# Editing a nanobody against a YbaB/EbfC family protein

The target is a YbaB/EbfC family nucleoid-associated protein from a Candidatus Dojkabacteria bacterium.

Target sequence: MGIMNVPKAMYKAQQAKKQMSKIQVAGTSGSVSILMNGLNEIVEIEIDEEGLTDSDTISRDEFEKILKKLKDQFKNAMSDAKEQLEKEMMNSANLDDIKEMLGL

Starting nanobody, numbered sequentially rather than by an antibody scheme: EVQLLESGGGLVQPGGSLRLSCAASGRTDGIIWMAWFRQAPGKERELVSEIDRDGTTKYADSVKGRFTISRDNSKNTLYLQMNSLKPEDTAVYYCNALSYSELGYQLYWGQGTLVTVSS

Computed backbone of the complex, before any changes:
């Protein structure tokens, strides 16, 4: 039903949040990809299983190595996602939307 | 955190020139947009000129061709060259910066510098 009776100032703030959520970037490390939006939220996490192993079965030792590798890849993908988000939020192409959000 | 300090205002005759400066200090690497605003007595604050991170400039119609905004990144200083000044340019001029950091978008304002154009 939407935000029918929300005061004008609150409605404008909610529209600004919608615009920020449409800004999305991805951080990637190895098999891990993390999608973040302009509200600093994680939208999606994808793991490419074939990039971790191409075997149908693995030993416990191999599994432990894959887990350690995956943990490192998550940390690195998050750092990359944050860097990409910073670059995108500083991009002049978004400036008009940001100025409108801030009442400029 | 960003601090803005304006200077260069003063008394000038119609047709004269002034150059305003706005020195930025603190965490200036996140600045994505800077602008000059002005406010005449009894009037609303109005945007005069702006410059974005790519160097693209925009001007209010009332100052086009007379004012030039520029930036010196080595000094973290914003300038407004004001030529052919008119009495209606009399106002307090404010420097404004938009910055982005881990805390989100933030606006910063200077204290203002008075420009008086009078005979």
């Amino acid at each position: 039903m939407g935000i029918m009776n929300v005061p004008k100032a609150m409605y404008k703030a909610q529209q600004a949040k919608k615009q920020m959520s449409k800004i999305q970037v991805a951080g990637t490390s190895g098999s891990v990809s993390i999608l973040m939006n302009g509200l600093n939220e994680i939208v999606e996490i994808e793991i490419d299983e074939e990039g971790l192993t191409d075997s149908d079965t693995i030993s416990r030792d191999e599994f432990e190595k894959i887990l350690k590798k995956l943990k490192d890849q998550f940390k690195n993908a998050m750092s990359d996602a944050k860097e990409q988000l910073e670059k995108e939020m500083m991009n002049s192409a978004n400036l008009d939307d940001i100025k409108e959000m801030l009442g400029l | 955190e960003v601090q803005l300090l304006e200077s260069g205002g003063g008394l000038v005759q119609p047709g004269g020139s002034l150059r305003l400066s706005c020195a930025a200090s603190g965490r200036t690497d996140g600045i994505i947009w800077m602008a000059w605003f002005r406010q005449a007595p009894g009037k609303e604050r109005e945007l005069v000129s702006e410059i974005d991170r790519d160097g693209t400039t925009k001007y209010a119609d009332s100052v086009k061709g007379r004012f030039t905004i520029s930036r010196d990144n080595s000094k973290n200083t914003l300038y407004l060259q004001m030529n052919s000044l008119k009495p209606e340019d009399t106002a307090v001029y404010y420097c404004n910066a938009l910055s982005y950091s881990e805390l989100g978008y933030q606006l910063y304002w200077g204290q203002g510098t008075l420009v008086t154009v009078s005979s």

Every structure and binding outcome here is a computational prediction, not a measurement.

## The binder's loops around target M89 and M90

The first candidate edits the binder from I to L at position 32, E to G at 102 and Y to F at 105. I32 touches target M90, E102 has no steady partner, and Y105 hydrogen-bonds to the target's M89 backbone while resting on M89, I98 and M101. The set is predicted to be deleterious, so the starting design remains the reference. G102 gains backbone bonds to target N40 and E86, and F105 reaches M20, but the bond to M89 goes and binder Y100 leaves M90. Those losses may outweigh the gains.

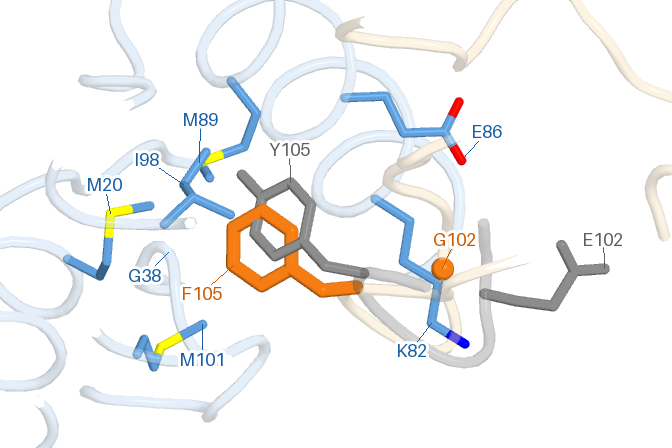
Y to F at 105 and E to G at 102 near target M20, E86 and M89, with old side chains gray, new ones orange and target residues blue. Only one of the repeated predictions is pictured each time, with dashes for its possible hydrogen bonds; only those that persist from model to model count as bonds in the text.

Next come D to F at position 29 and Y to H at 100. D29 grazes target M90, while Y100 lies against E86, M89 and M90. By the model, binding is far less likely. No reliable pose emerges; smaller, more polar histidine may cover the methionines poorly.

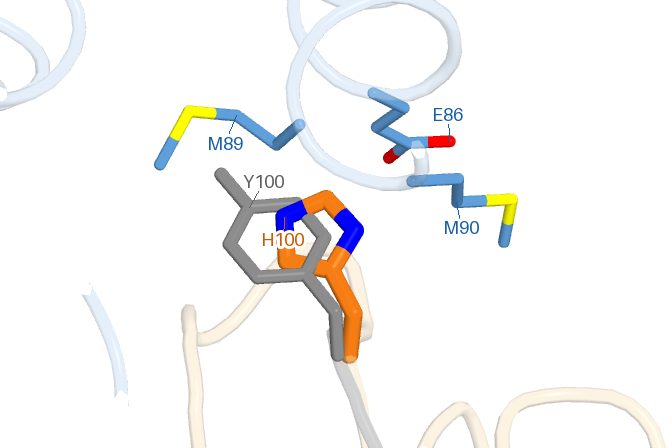
Y to H at 100 beside target E86, M89 and M90.

D to F at position 52 comes with L to Y at 107. D52 brushes target S92 and L95, and L107 sits on L102 and L104. The prediction is strongly deleterious. The model cannot place this binder confidently, perhaps because one or both rings crowd the interface.

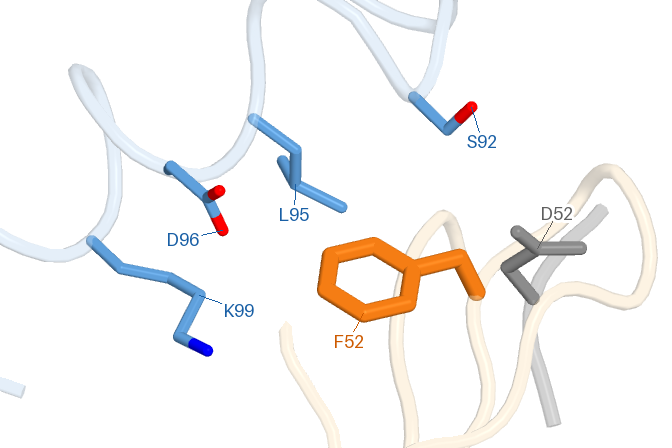
D to F at 52 near target S92, L95, D96 and K99.

Another candidate takes I to M at position 32 and L to I at 98, where the old residues touch target M90 and L102 respectively. This pair is predicted to be beneficial and becomes the reference. M32 extends to target L95 and I98, while binder I98 meets target I98, L102 and L104. Broader hydrophobic coverage probably helps, as may the loss of a like-charge approach between binder K58 and target K99.

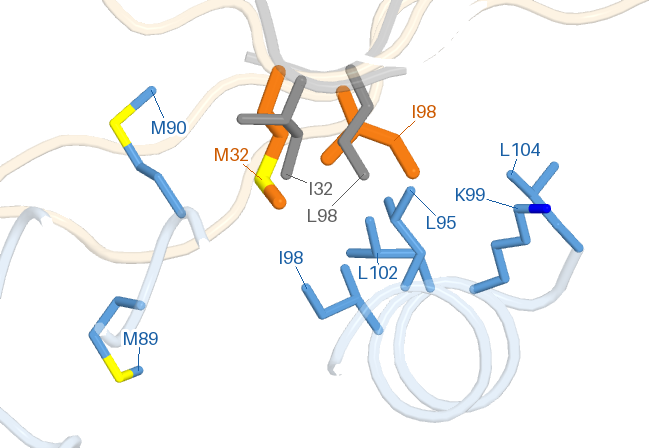
I to M at 32 and L to I at 98 among target M90, L95, I98, L102 and L104.

Now the edits are M to H at position 32 and D to L at 52. M32 spans target M90, L95 and I98, and D52 now leans on L95. Binding becomes much less likely in the model. With no trustworthy pose, contacts cannot say which edit is responsible.

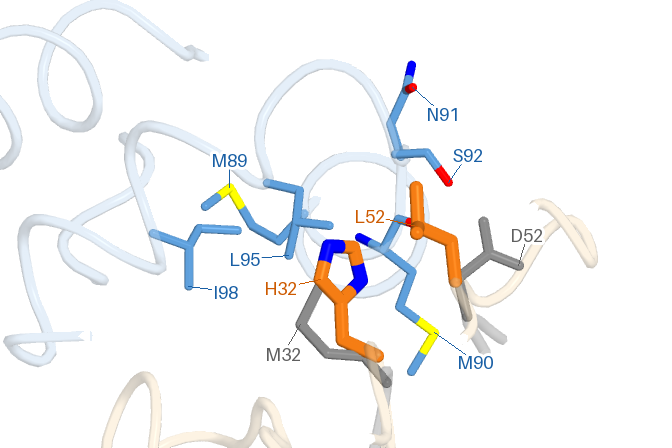
M to H at 32 and D to L at 52 near target M90, S92 and L95.

G to K at position 30 joins M to R at 32. G30 only skims target M90, and M32 lies across M90, L95 and I98. The model finds this candidate more likely to bind, making it the reference. K30 forms a salt bridge with target E86. R32 still touches M90 and hydrogen-bonds to the backbone of M89, M90 and A93. Arginine plausibly suits this spot because a helix ends here, leaving carbonyls free to accept hydrogen bonds.

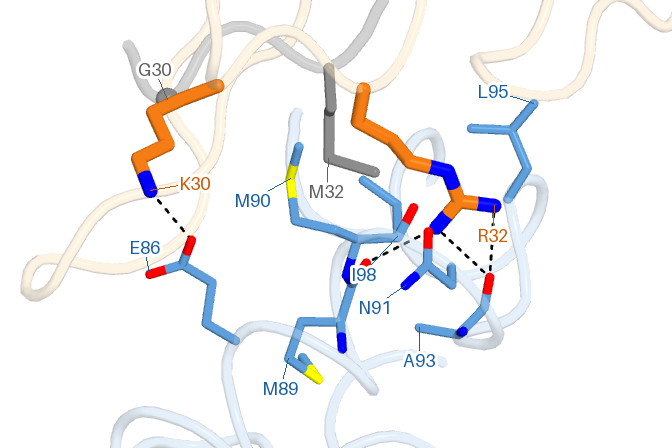
G to K at 30 and M to R at 32 by target E86, M89, M90 and A93.

## CDR1 and CDR3, from target N40 to L104

R to L at position 32 edits the residue making those backbone bonds, alongside E to D at 102, which lies loosely near target N40 and K82. The result is predicted to be deleterious. L32 keeps only the M90 contact, and a new bond from binder R53 to target N91 apparently cannot compensate.

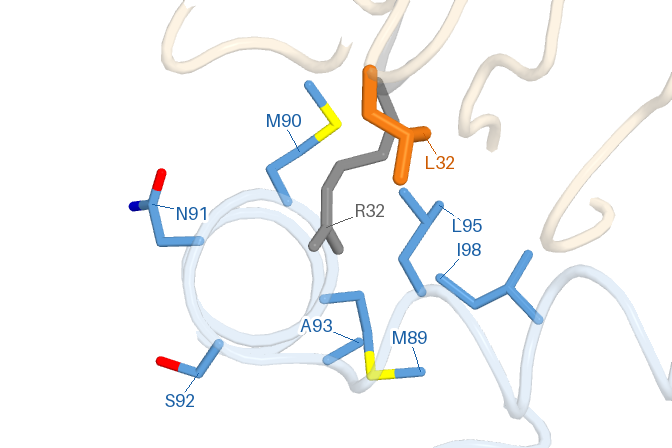
R to L at 32 near target M89, M90 and A93.

The next candidate combines K to S at position 30, E to G at 102 and Y to L at 105. K30 pairs with target E86, E102 is peripheral, and Y105 contacts M89, I98 and L102. By the model, it is less likely to bind. Binder R27 takes over the salt bridge and G102 bonds to target N40, but L105 loses M89 and binder Y100 loses N40 and M90. Thinner methionine coverage may be the cost.

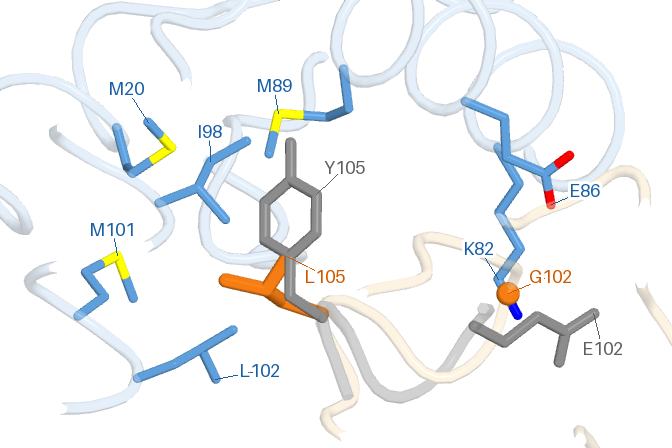
Y to L at 105 and E to G at 102 near target K82, M89, I98 and M101.

R to F at position 32 is paired with W to I at 33. R32 bonds to the target backbone, and W33 covers target L95, K99 and L104. The predicted effect is deleterious. F32 meets target M90 and I98 without hydrogen bonding, and I33 retains only L95, so either edit could contribute.

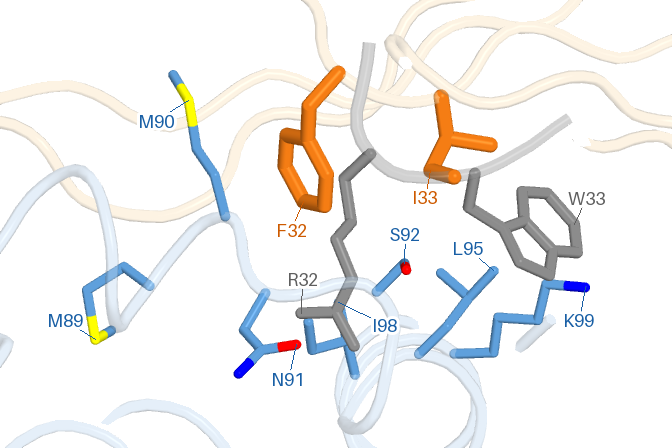
R to F at 32 and W to I at 33 near target M90, L95, I98 and K99.

Then come I to L at position 98 and Y to F at 100. Binder I98 touches target I98, L102 and L104; Y100 bonds to N40 and rests on E86, M89 and M90. Predicted binding falls sharply. L98 keeps only target I98, binder W109 leaves L104, and F100 gains L85 but loses N40 and M90. Isoleucine's branching may fit the leucine patch better.

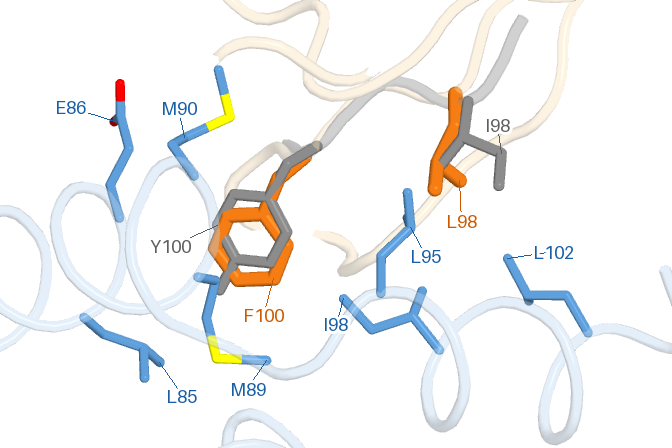
I to L at 98 and Y to F at 100 among target L85, M89, I98 and L102.

R to F at position 32 returns, with I to W at 98, altering the residues that hold the target's backbone near M90 and its L102 and L104 patch. This is predicted to be strongly deleterious. No dependable pose results, possibly because tryptophan is too bulky for the patch.

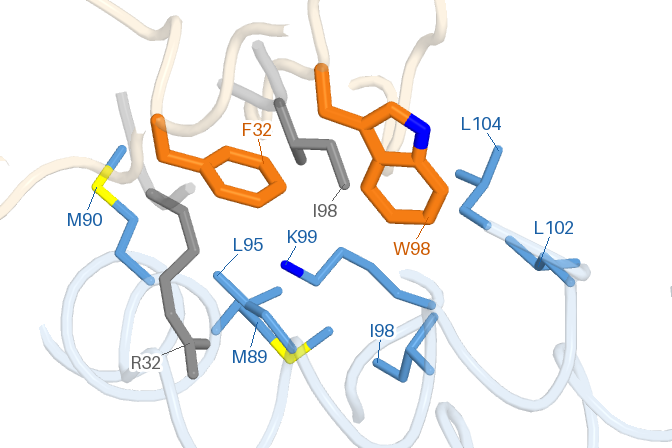
R to F at 32 and I to W at 98 near target M90, I98, L102 and L104.

Three CDR3 edits follow: S to T at position 99, G to K at 104 and Y to F at 105. S99 has no steady partner, G104 grazes target N40, and Y105 bonds to M89 while touching I98 and L102. The trio is predicted to be beneficial and becomes the reference. F105 adds target M20, and binder L103 gains packing and a backbone bond with N40, although Y100 lets go of N40 and M90. T99 and K104 make no steady contacts but may reshape the loop. Since F105 also appears in the first candidate, its value may depend on its neighbors.

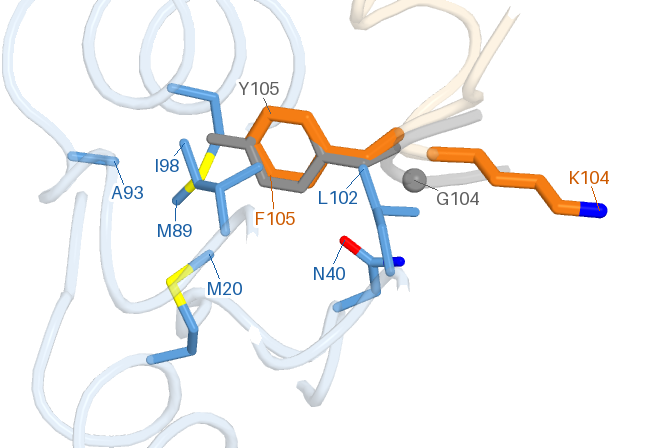
Y to F at 105 and G to K at 104 near target M20, N40, M89 and L102.

## The rims near target K82, K99 and L104

N to Q at position 96 accompanies L to F at 103. N96 scarcely reaches target L104, while L103 sits against N40 and K82. The model rates binding far less likely. It finds no confident arrangement, leaving the cause unclear.

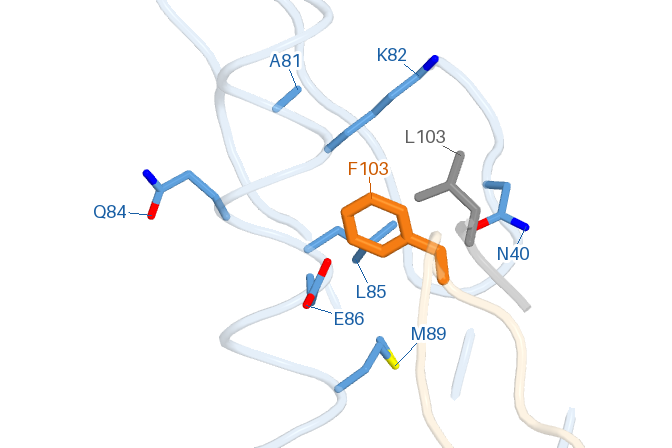
L to F at 103, overlaid on the reference pose, near target N40, K82 and L85.

Here the edits are R to V at position 32 and L to W at 107. R32 has its backbone bonds and touches target M90 and L95; L107 touches L104. The predicted outcome is strongly deleterious. V32 keeps the packing but not the bonds. W107 covers target L102 and L104, seemingly displacing binder W33 and W109 from L104 and binder I98 from L102.

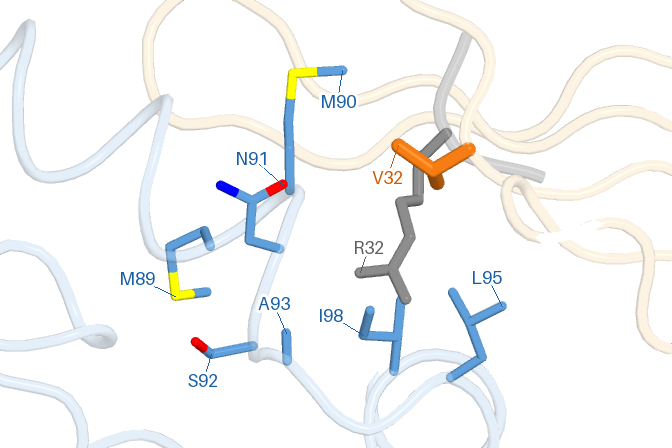
R to V at 32 near target M89, M90, A93 and L95.

I to V at position 31 arrives with E to P at 50. I31 hardly contacts target M90, whereas E50 forms a salt bridge with K99. This candidate is much less likely to bind, by the model. Its pose is unresolved; proline removes the charge and may distort the binder's strand.

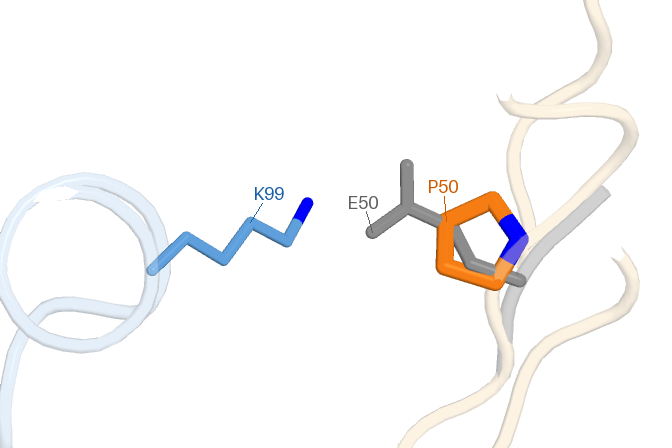
E to P at 50, overlaid on the reference pose, beside target K99.

## CDR3 along the hydrophobic face

The next edits are L to Y at position 103 and F to Y at 105. L103 holds target N40 and K82, and F105 touches M20, M89, I98 and L102. Together they are predicted to be deleterious. Y105 restores the M89 hydrogen bond, but Y103 lacks the backbone bond to N40, which may matter more.

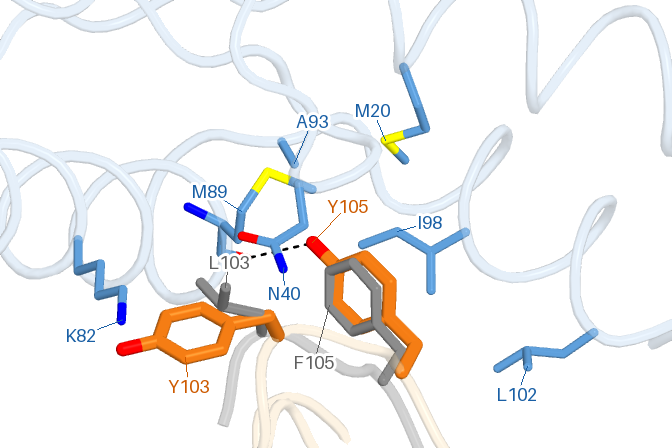
L to Y at 103 and F to Y at 105 near target M20, N40, K82 and M89.

Another candidate makes D to Q at position 29, R to K at 53 and Y to A at 100. D29 skims target M90, R53 rests on it, and Y100 covers E86 and M89. The model predicts a large setback. Q29 and K53 keep similar contacts, while A100 touches M89 and M90 but loses E86, and binder L103 loses its N40 bond. The missing ring is a likely contributor.

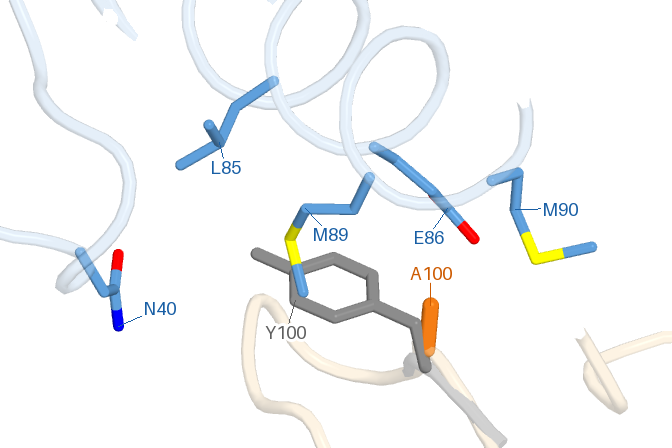
Y to A at 100 near target N40, E86, M89 and M90.

I to V at position 98, F to P at 105 and L to F at 107 change residues that jointly cover target M20, M89, I98, L102 and L104. Predicted binding is far poorer. No pose is convincing, perhaps because the hydrophobic surface is reshaped and proline constrains the loop.

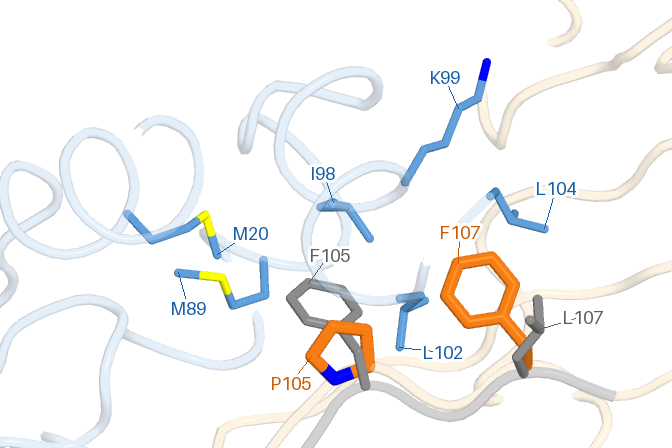
F to P at 105 and L to F at 107, overlaid on the reference pose, near target M89, L102 and L104.

## The whole interface

The best design carries K30, R32, I98, T99, K104 and F105. It has a confidently modelled interface and is predicted to be far more likely to bind than the start.

Final sequence: EVQLLESGGGLVQPGGSLRLSCAASGRTDKIRWMAWFRQAPGKERELVSEIDRDGTTKYADSVKGRFTISRDNSKNTLYLQMNSLKPEDTAVYYCNAITYSELKFQLYWGQGTLVTVSS

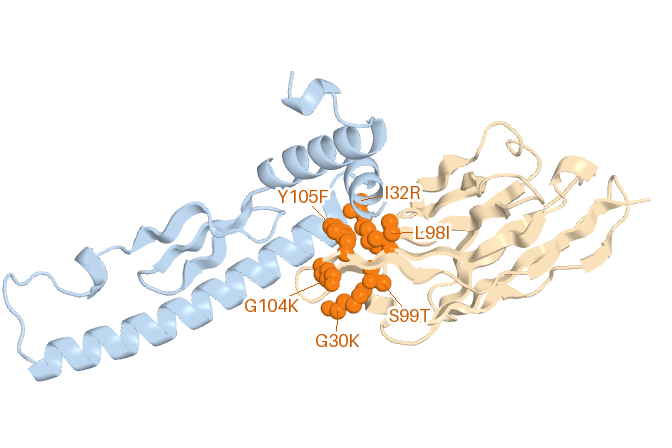
The final complex, with the target pale blue, the binder pale orange and side chains that differ from the start as orange spheres.

Because edits always come in groups, individual preferences are inferences. The predictions favor a hydrophobic center: binder W33, I98, L107 and W109 over target L95, I98, L102 and L104, with aromatic rings at binder positions 100 and 105 against target M89.

Around that center, they favor polar anchors: binder R32 for the target backbone at M89, M90 and A93, K30 for target E86, E50 for target K99, and the backbone of L103 for target N40.

They disfavor candidates that give up arginine at binder position 32, shrink 33 or 100, put rings at 98, 103 or 107, replace D52 with a hydrophobic residue, or introduce proline at 50 or 105.